The target is a CENP-V/GFA domain-containing protein from saccharomyceta.

Target sequence: MSYSGSCVCGQVKFTLEGEPEACLVCYCPDCRKGSGHLGQILAQYNSKNLKINDKDNLLTEYIINKTQSGKPKKKYFCSACGCTTHTVPMAANGEISYVRHTLIDGDFSSLLPTSSIFDDEKEKVTSCKKSEFY

Starting minibinder sequence: GLSPAERAEMRKNAAIIRRILGILERSDDGGLQALFRRFSRAFRAASGVGEPQRRRRALHEVLRELIKEMQ

In silico complex, binder last:
Amino acid sequence: MSYSGSCVCGQVKFTLEGEPEACLVCYCPDCRKGSGHLGQILAQYNSKNLKINDKDNLLTEYIINKTQSGKPKKKYFCSACGCTTHTVPMAANGEISYVRHTLIDGDFSSLLPTSSIFDDEKEKVTSCKKSEFY
Amino acid sequence: GLSPAERAEMRKNAAIIRRILGILERSDDGGLQALFRRFSRAFRAASGVGEPQRRRRALHEVLRELIKEMQ
């Protein structure tokens, strides 16, 4: 199974081959700040199964050096629209990519997160309830 | 006991932990080897918890700390 996705402006494109090893939502403070939302969607893929098509060289790297391992985490985003597509931790020797799979342009209903981590952090920042209209 | 969904969750979480531990184990970097030893010990301890719900929660705790370092 192959999935295709793109950044907000559509200029950075990617494909994912196969199913992710895991789909999670992380609500830790770093994910909250990184996303500007309650947390971040994480689809764990073998990096060889993620292919980038970025004709205009817009995909930009932000290096996160403050890690317990001393190895950086590489955050990738589109310089034109600011959209984060994935993160690559060098603690895993670049073999794992954490992809924002909600950027898939087709049906991603088989990739919905089945677990979450740091739920106690989420509870500190929201009291939102399920809408009665769905 | 554990529901079928909880058992599937626990097995999946263990598999994720093992996947990452396998990569850390291959590293020749001292800091990554220290992470491997720390999380390998935690994973063994969590896996050895006898009560099923406590084991599930212990494995979840290992997963969240490991992913926090990776993501």
């Amino acid at each position: 199974m192959s999935y295709s996705g793109s950044c907000v402006c559509g200029q950075v494109k990617f494909t994912l081959e196969g199913e992710p090893e895991a789909c999670l939502v992380c609500y830790c403070p770093d994910c909250r700040k990184g996303s500007g939302h309650l947390g971040q969607i994480l689809a764990q893929y073998n990096s060889k199964n993620l292919k980038i098509n970025d004709k205009d060289n817009l995909l930009t790297e932000y290096i996160i050096n403050k890690t317990q391992s001393g190895k950086p985490k590489k955050k990738y985003f589109c310089s034109a629209c600011g959209c984060t597509t994935h993160t690559v931790p060098m603690a895993a020797n670049g073999e794992i990519s954490y992809v924002r799979h909600t950027l898939i342009d087709g049906d991603f209903s088989s990739l919905l997160p089945t677990s979450s981590i740091f739920d106690d952090e989420k509870e500190k920042v929201t009291s939102c309830k399920k809408s009665e209209f769905y | 006991g554990l529901s079928p969904a909880e058992r599937a969750e626990m097995r999946k979480n263990a598999a994720i932990i093992r996947r990452i531990l396998g990569i850390l184990e291959r590293s020749d970097d001292g800091g990554l080897q220290a992470l491997f030893r720390r999380f390998s010990r935690a994973f063994r301890a969590a896996s050895g918890v006898g009560e099923p719900q406590r084991r599930r929660r212990a494995l979840h705790e290992v997963l969240r700390e490991l992913i926090k370092e990776m993501q």

All structures and binding outcomes described here are computational predictions, and none comes from a laboratory measurement.

The first design makes the change Arg64Glu in the binder's third helix, and computed binding goes up. The arginine lies against target Ile117 and Phe118 and forms a salt bridge with target Asp120. Glutamate keeps both hydrophobic neighbours, gives up the salt bridge and hydrogen-bonds to the backbone of Phe118. The charge pair is apparently worth little, perhaps because holding a long, flexible arginine in place has a cost of its own. Glu64 is carried forward into the parent sequence, the best design so far, against which each new design is compared.

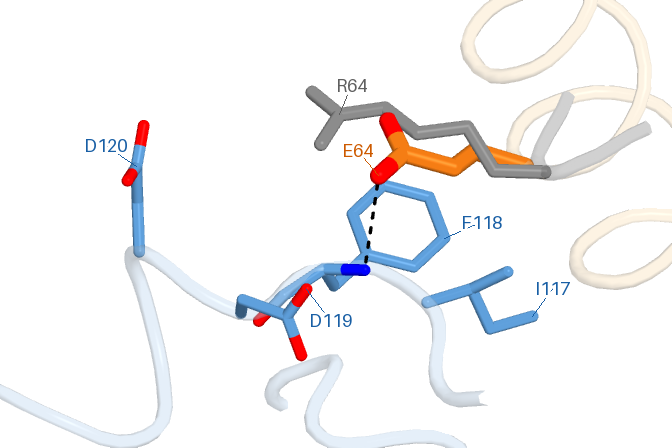
Arg64Glu beside target Ile117, Phe118, Asp119 and Asp120, with the old side chain in gray, the new one in orange and target residues in blue. The close-ups each come from a single predicted structure, whose polar contacts are dashed; the text goes by what most predictions agree on, which may be fewer bonds.

Ile23Ala, in the first helix, is expected to reduce affinity. Isoleucine spans a patch made of target Ala92, Glu95 and Ile96, whereas alanine reaches only Ala92. The neighbouring binder residue Leu24 picks up a contact with target Ala91, but this seems a poor substitute for a branched hydrophobic side chain covering the patch. The parent sequence keeps Ile23.

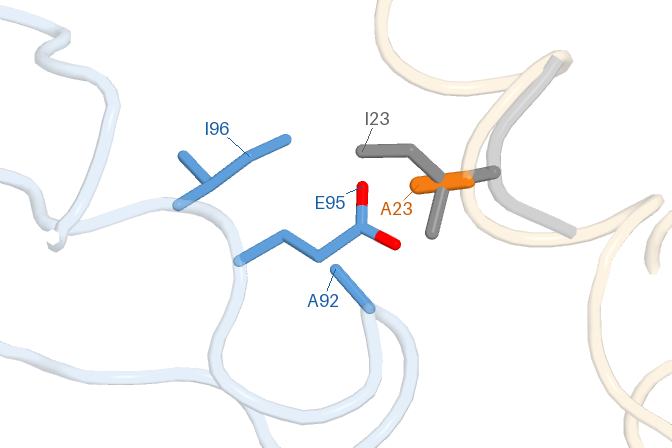
Ile23Ala with target Ala92, Glu95 and Ile96.

With Glu69Ala, near the end of the third helix, computed binding goes up sharply. The glutamate rests against target Thr67 and Gln68 and hydrogen-bonds to Ser69 and to the backbone of Gln68 and Ser69. Alanine makes just a backbone-to-backbone hydrogen bond with Ser69, and the binder settles into a different position. In it, binder Lys12 reaches target Pro20 and Glu21, and binder Ile16 moves from target Ala22 to Glu21. Binder Arg38 and His60 lose their hydrogen bonds to target Gln68 and the Ser116 backbone, respectively.

The glutamate may have held the binder in a less favorable position, although with so much moving, no single contact can take the credit. Ala69 joins the parent sequence.

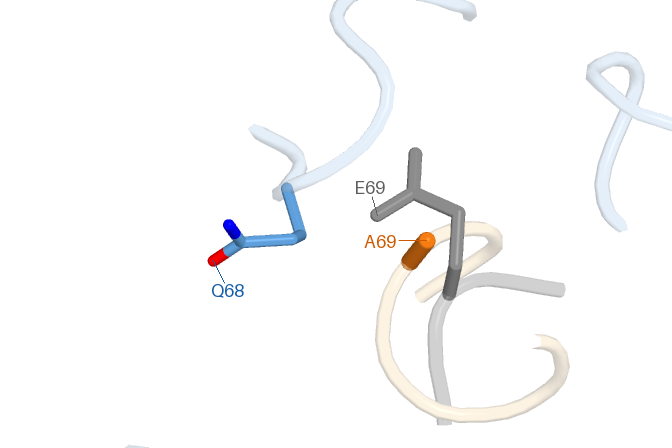
Glu69Ala near target Gln68, with the old binder superimposed on the new pose.

Back in the first helix, Ile20Met is expected to enhance affinity. Both side chains lean on target Ile96. Farther away, binder Met70 trades target Ile96 for Ala92, binder Ala69 loses its backbone bond to target Ser69, and binder Gln71 leaves target Phe118. Unbranched methionine may adapt to this surface more easily than isoleucine, but the contacts do not clearly explain the gain. Met20 is carried forward.

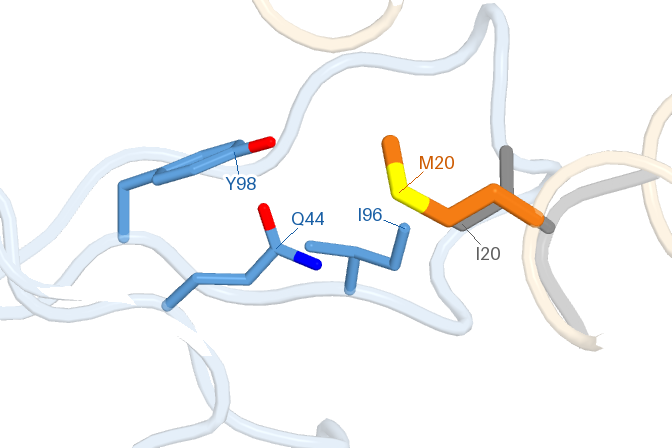
Ile20Met with target Gln44, Ile96 and Tyr98.

Gln71Leu, at the binder's C-terminus, leaves computed binding about where it was. In the parent sequence, the glutamine only brushes the target, passing close to Leu42, Lys73, Tyr98 and Ile117, among others. Leucine settles against the Tyr98 ring. A hydrophobic contact made from the end of a chain, where residues tend to be mobile, may add little. Gln71 stays.

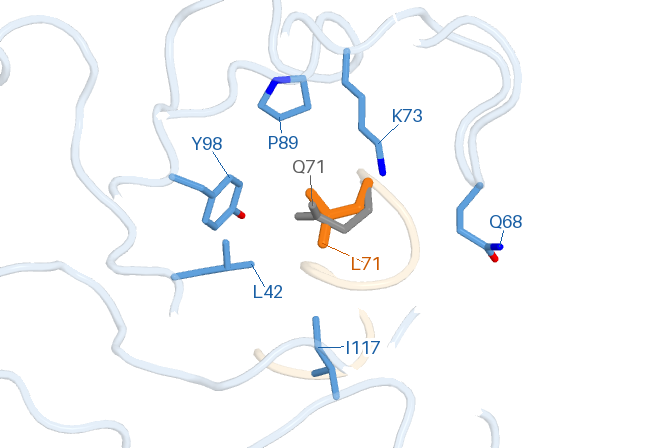
Gln71Leu among target Leu42, Gln68, Lys73, Pro89, Tyr98 and Ile117.

The change Ile16Ala shortens a side chain in the first helix, and computed binding rises. Isoleucine presses against target Glu21, while alanine hardly reaches it, and binder Arg19 gains a hydrogen bond to the backbone of target Glu95. A plausible reading is that bulk at position 16 crowds a charged residue that is better left open to water, and that removing it lets the helix sit more comfortably. Ala16 becomes part of the parent sequence.

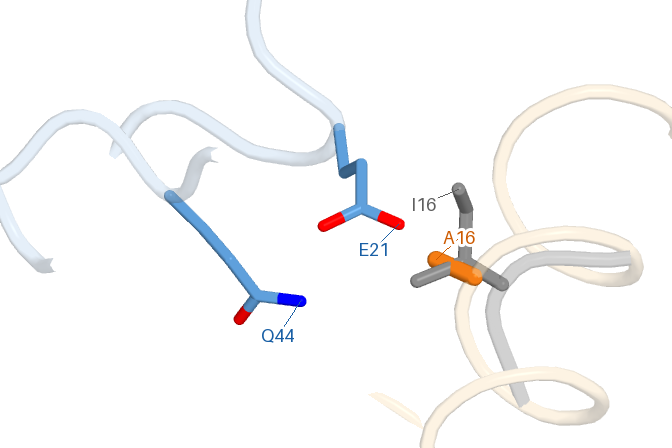
Ile16Ala beside target Glu21 and Gln44.

One helical turn earlier, Lys12Gln has no appreciable effect on predicted affinity. Lysine hydrogen-bonds to the backbone of target Pro20 and lies along Glu21. Glutamine preserves the hydrogen bond but loses the Glu21 contact. The positive charge therefore seems to contribute little, even with an acidic residue so close. The parent sequence retains Lys12.

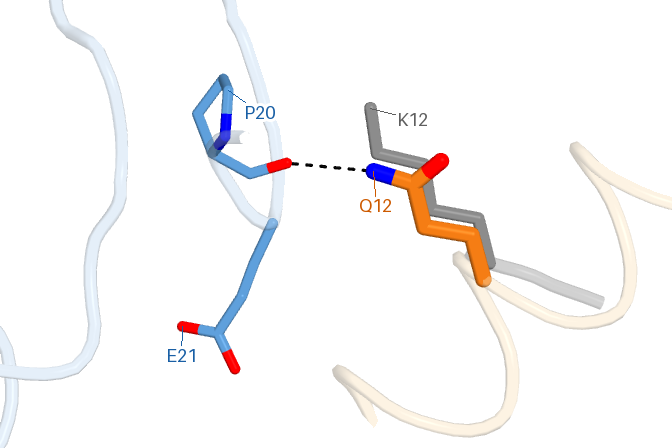
Lys12Gln with target Pro20 and Glu21.

When the same position takes the change Lys12His, computed binding holds steady. Histidine reproduces the lysine's contacts with target Pro20 and Glu21 and adds a hydrogen bond to the Glu21 backbone. An exposed hydrogen bond largely replaces one that each partner could make with water, which may be why the addition brings no benefit. The change is not kept.

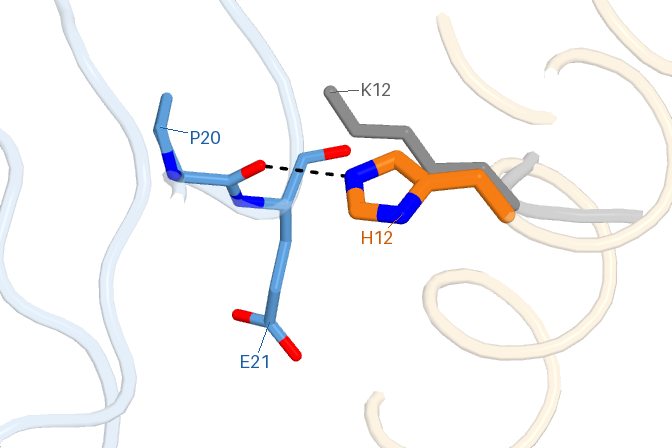
Lys12His with target Pro20 and Glu21.

Glu64Leu, in the third helix, is expected to leave affinity essentially unchanged. In the current parent sequence, the glutamate hydrogen-bonds to target Ser115 and sits against Ser115 and Ile117. Leucine touches the same residues without the hydrogen bond. Since a neutral side chain does as well as an acidic one, the earlier gain from Arg64Glu may owe more to removing arginine than to adding a negative charge. Glu64 remains.

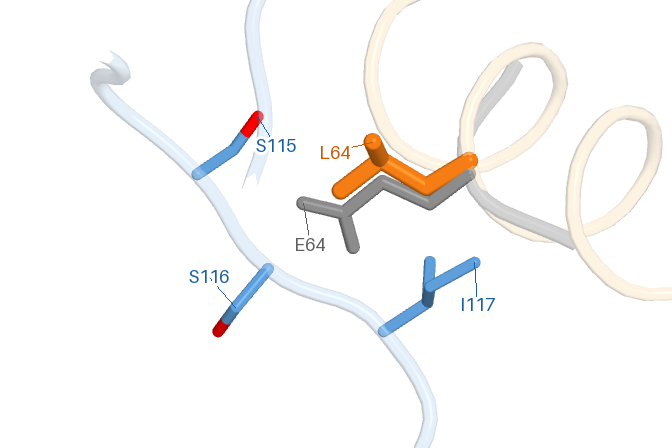
Glu64Leu alongside target Ser115, Ser116 and Ile117.

Computed binding also stays level with Ile67Leu, a turn farther along that helix. Either isomer nestles against target Leu24 and Tyr98. Elsewhere, binder His60 gains a hydrogen bond to the target Thr114 backbone and binder Gln71 meets target Ile117 and Phe118, while binder Met20 and Met70 lose touch with target Ile96 and Ala91, respectively. This hydrophobic patch appears to accept either shape, with the surrounding adjustments perhaps cancelling out. Ile67 is retained.

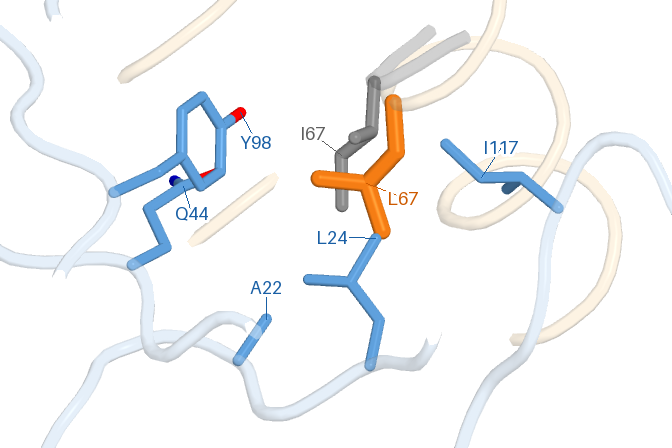
Ile67Leu with target Ala22, Leu24, Gln44, Tyr98 and Ile117.

Ile23Lys places a charge in the first helix, and computed binding goes down steeply. Lysine still contacts target Glu95 and Ile96 and even forms a salt bridge with Glu95, but it loses the isoleucine's contact with Ala92. Binder Arg19 also lets go of target Asn46 and the Glu95 backbone. Together with Ile23Ala, this suggests that the site needs hydrophobic bulk. A salt bridge probably cannot repay the cost of bringing a charge onto this patch and unsettling the nearby arginine. The parent sequence keeps Ile23.

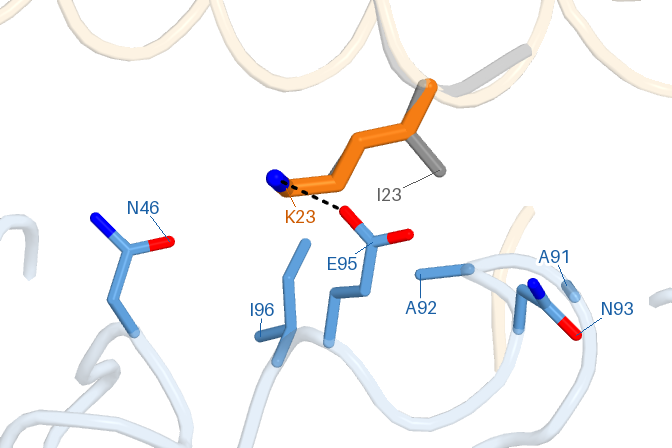
Ile23Lys among target Asn46, Ala91, Ala92, Asn93, Glu95 and Ile96.

At the end of the third helix, Met70Thr makes little difference to predicted affinity. Methionine lies across target Ala91 and Ala92, whereas the shorter threonine only grazes Ser69, Pro89 and Ala91. Meanwhile, binder Gln71 gains a backbone-to-backbone hydrogen bond with target Ser69. Either that bond offsets the lost packing or the methionine contributes little to begin with, and this design cannot separate the two possibilities. Met70 stays.

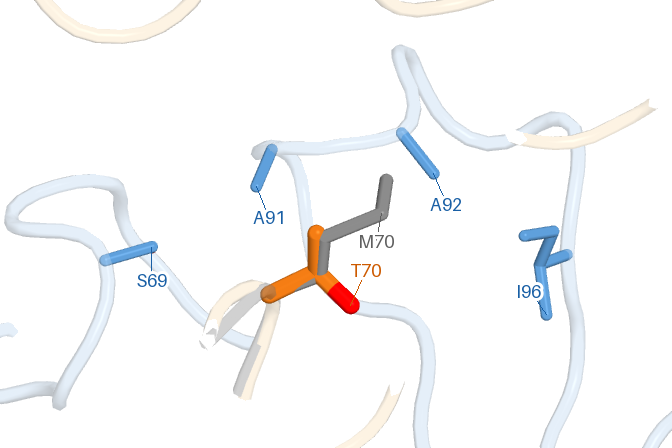
Met70Thr near target Ser69, Ala91, Ala92 and Ile96.

The first-helix change Ala16Leu is expected to reduce affinity. Leucine presses on target Glu21, which alanine scarcely touches, and binder Arg19 loses its hydrogen bond to the target Glu95 backbone. This mirrors Ile16Ala in both contacts and outcome, supporting the idea that a large side chain here gets in the way. Ala16 is retained.

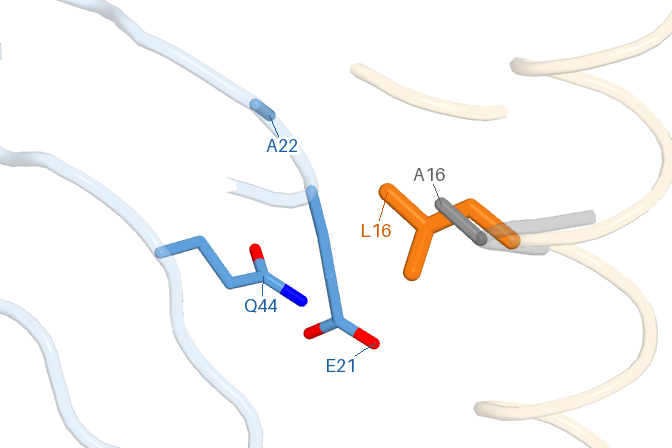
Ala16Leu beside target Glu21, Ala22 and Gln44.

With Arg19Met, one turn along, computed binding goes down. Arginine links separate parts of the target: it lies against Glu21 and Asn46, forms a salt bridge with Glu21 and hydrogen-bonds to the Glu95 backbone. Methionine exchanges all of this for a hydrophobic contact with target Ile96. It has much of arginine's length but lacks the charged, hydrogen-bonding tip, which is probably what this polar site rewards. Arg19 remains in the parent sequence.

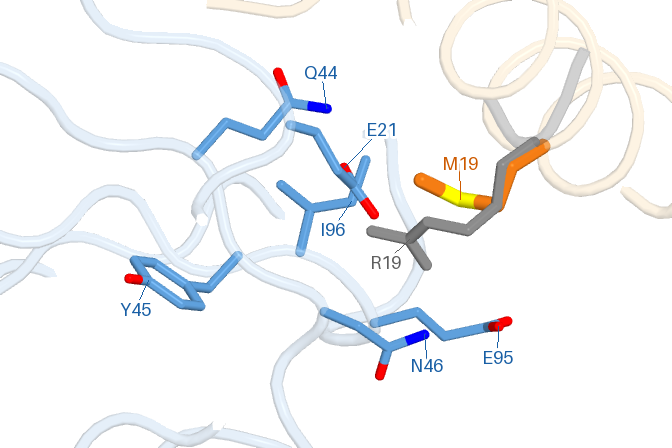
Arg19Met with target Glu21, Gln44, Tyr45, Asn46, Glu95 and Ile96.

His60Lys, in the third helix, leaves computed binding much the same. Histidine sits at the fringe of the interface, just within reach of target Thr114 and Ser115. Lysine hydrogen-bonds to the Thr114 backbone and rests on Ser115. Binder Gln71 gains a backbone bond to target Ser69, but binder Glu64 loses its hydrogen bond to target Ser115, so the design may simply swap polar contacts of similar worth. His60 is kept.

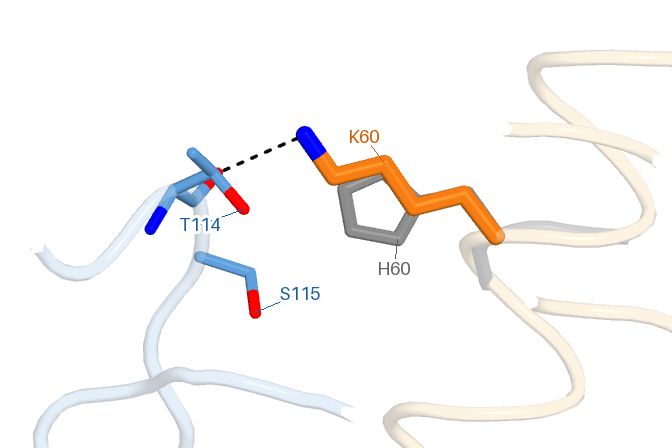
His60Lys next to target Thr114 and Ser115.

Ala16Lys, in the first helix, is expected to reduce affinity greatly. Unlike alanine, lysine lies against target Glu21 and hydrogen-bonds to its backbone, yet no salt bridge forms despite their opposite charges. Binder Lys12 also loses its hydrogen bond to the target Pro20 backbone. Isoleucine, leucine and lysine all fare worse than alanine here, which points to size as the shared problem. Placing another positive charge between binder Lys12 and Arg19 may add to the penalty. The parent sequence keeps Ala16.

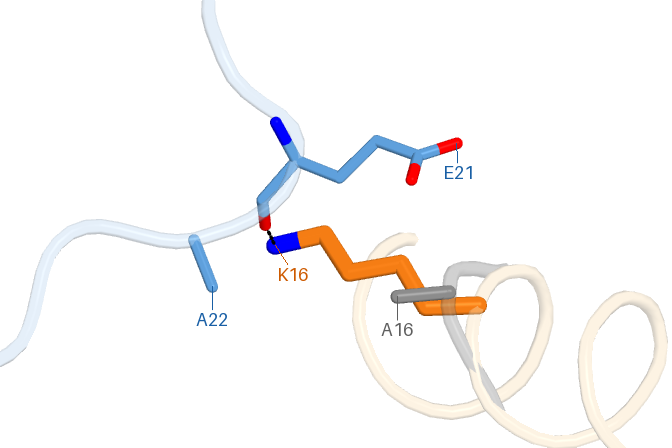
Ala16Lys beside target Glu21 and Ala22.

After the change Lys12Ala, in the same helix, computed binding is about unchanged. The lysine's contacts with target Pro20 and Glu21 disappear, and alanine makes no lasting contact of its own, while binder Met20 gains one with target Gln44. Position 12 thus looks dispensable, and the loss of its hydrogen bond is unlikely to explain the Ala16Lys result alone. The change is not carried forward.

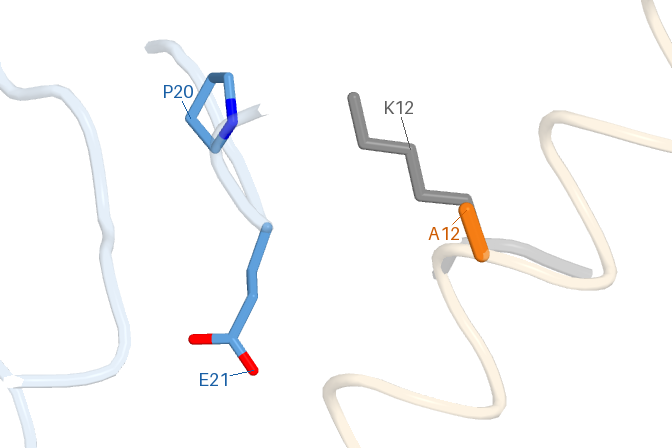
Lys12Ala with target Pro20 and Glu21.

The best design overall combines Ile16Ala, Ile20Met, Arg64Glu and Glu69Ala. Its computed binding is far above that of the starting sequence, and its interface is predicted with confidence.

Best sequence: GLSPAERAEMRKNAAAIRRMLGILERSDDGGLQALFRRFSRAFRAASGVGEPQRRRRALHEVLEELIKAMQ

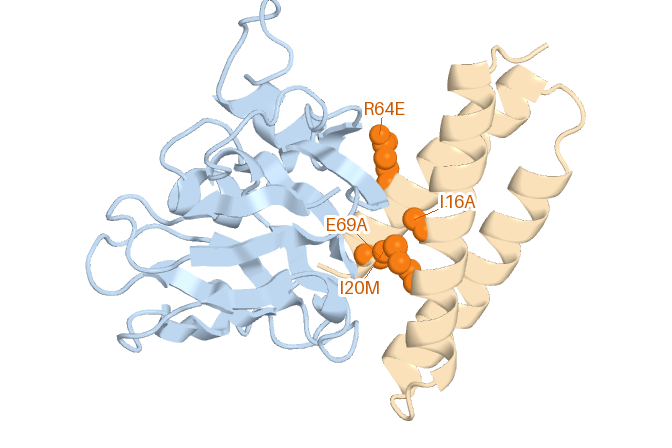
The whole final complex, with the target in pale blue, the binder in pale orange and the side chains that differ from the start as orange spheres.

The predictions favor a binder whose first helix closely matches the target surface around Glu21, Ala92, Glu95 and Ile96. Binder position 23 does best with a sizeable hydrophobic side chain such as isoleucine, and position 19 with an arginine that connects target Glu21 to the Glu95 backbone. Methionine is preferred to isoleucine at position 20, against target Ile96, and position 16 is best kept small.

On the binder's third helix, the predictions favor alanine over glutamate at position 69, glutamate or leucine over arginine at 64, and either isoleucine or leucine at 67, facing target Leu24 and Tyr98. Binder positions 12, 60, 70 and 71 tolerate the alternatives tried. The modelled interface also includes salt bridges from binder Arg26 to target Glu95 and from binder Asp29 to target Lys71, along with binder Leu32 against target Lys71 and Ala91 and binder Lys68 against target Ile117 and Phe118. Those positions are never varied, so their importance is untested.

The predictions disfavor bulk at binder position 16, alanine at 23, methionine in place of Arg19 and, most strongly, lysine at 16 or 23, even though each faces a target glutamate. Against this target, an added hydrogen bond or salt bridge is an unreliable guide to computed binding, and a side chain's size and fit often appear to matter more.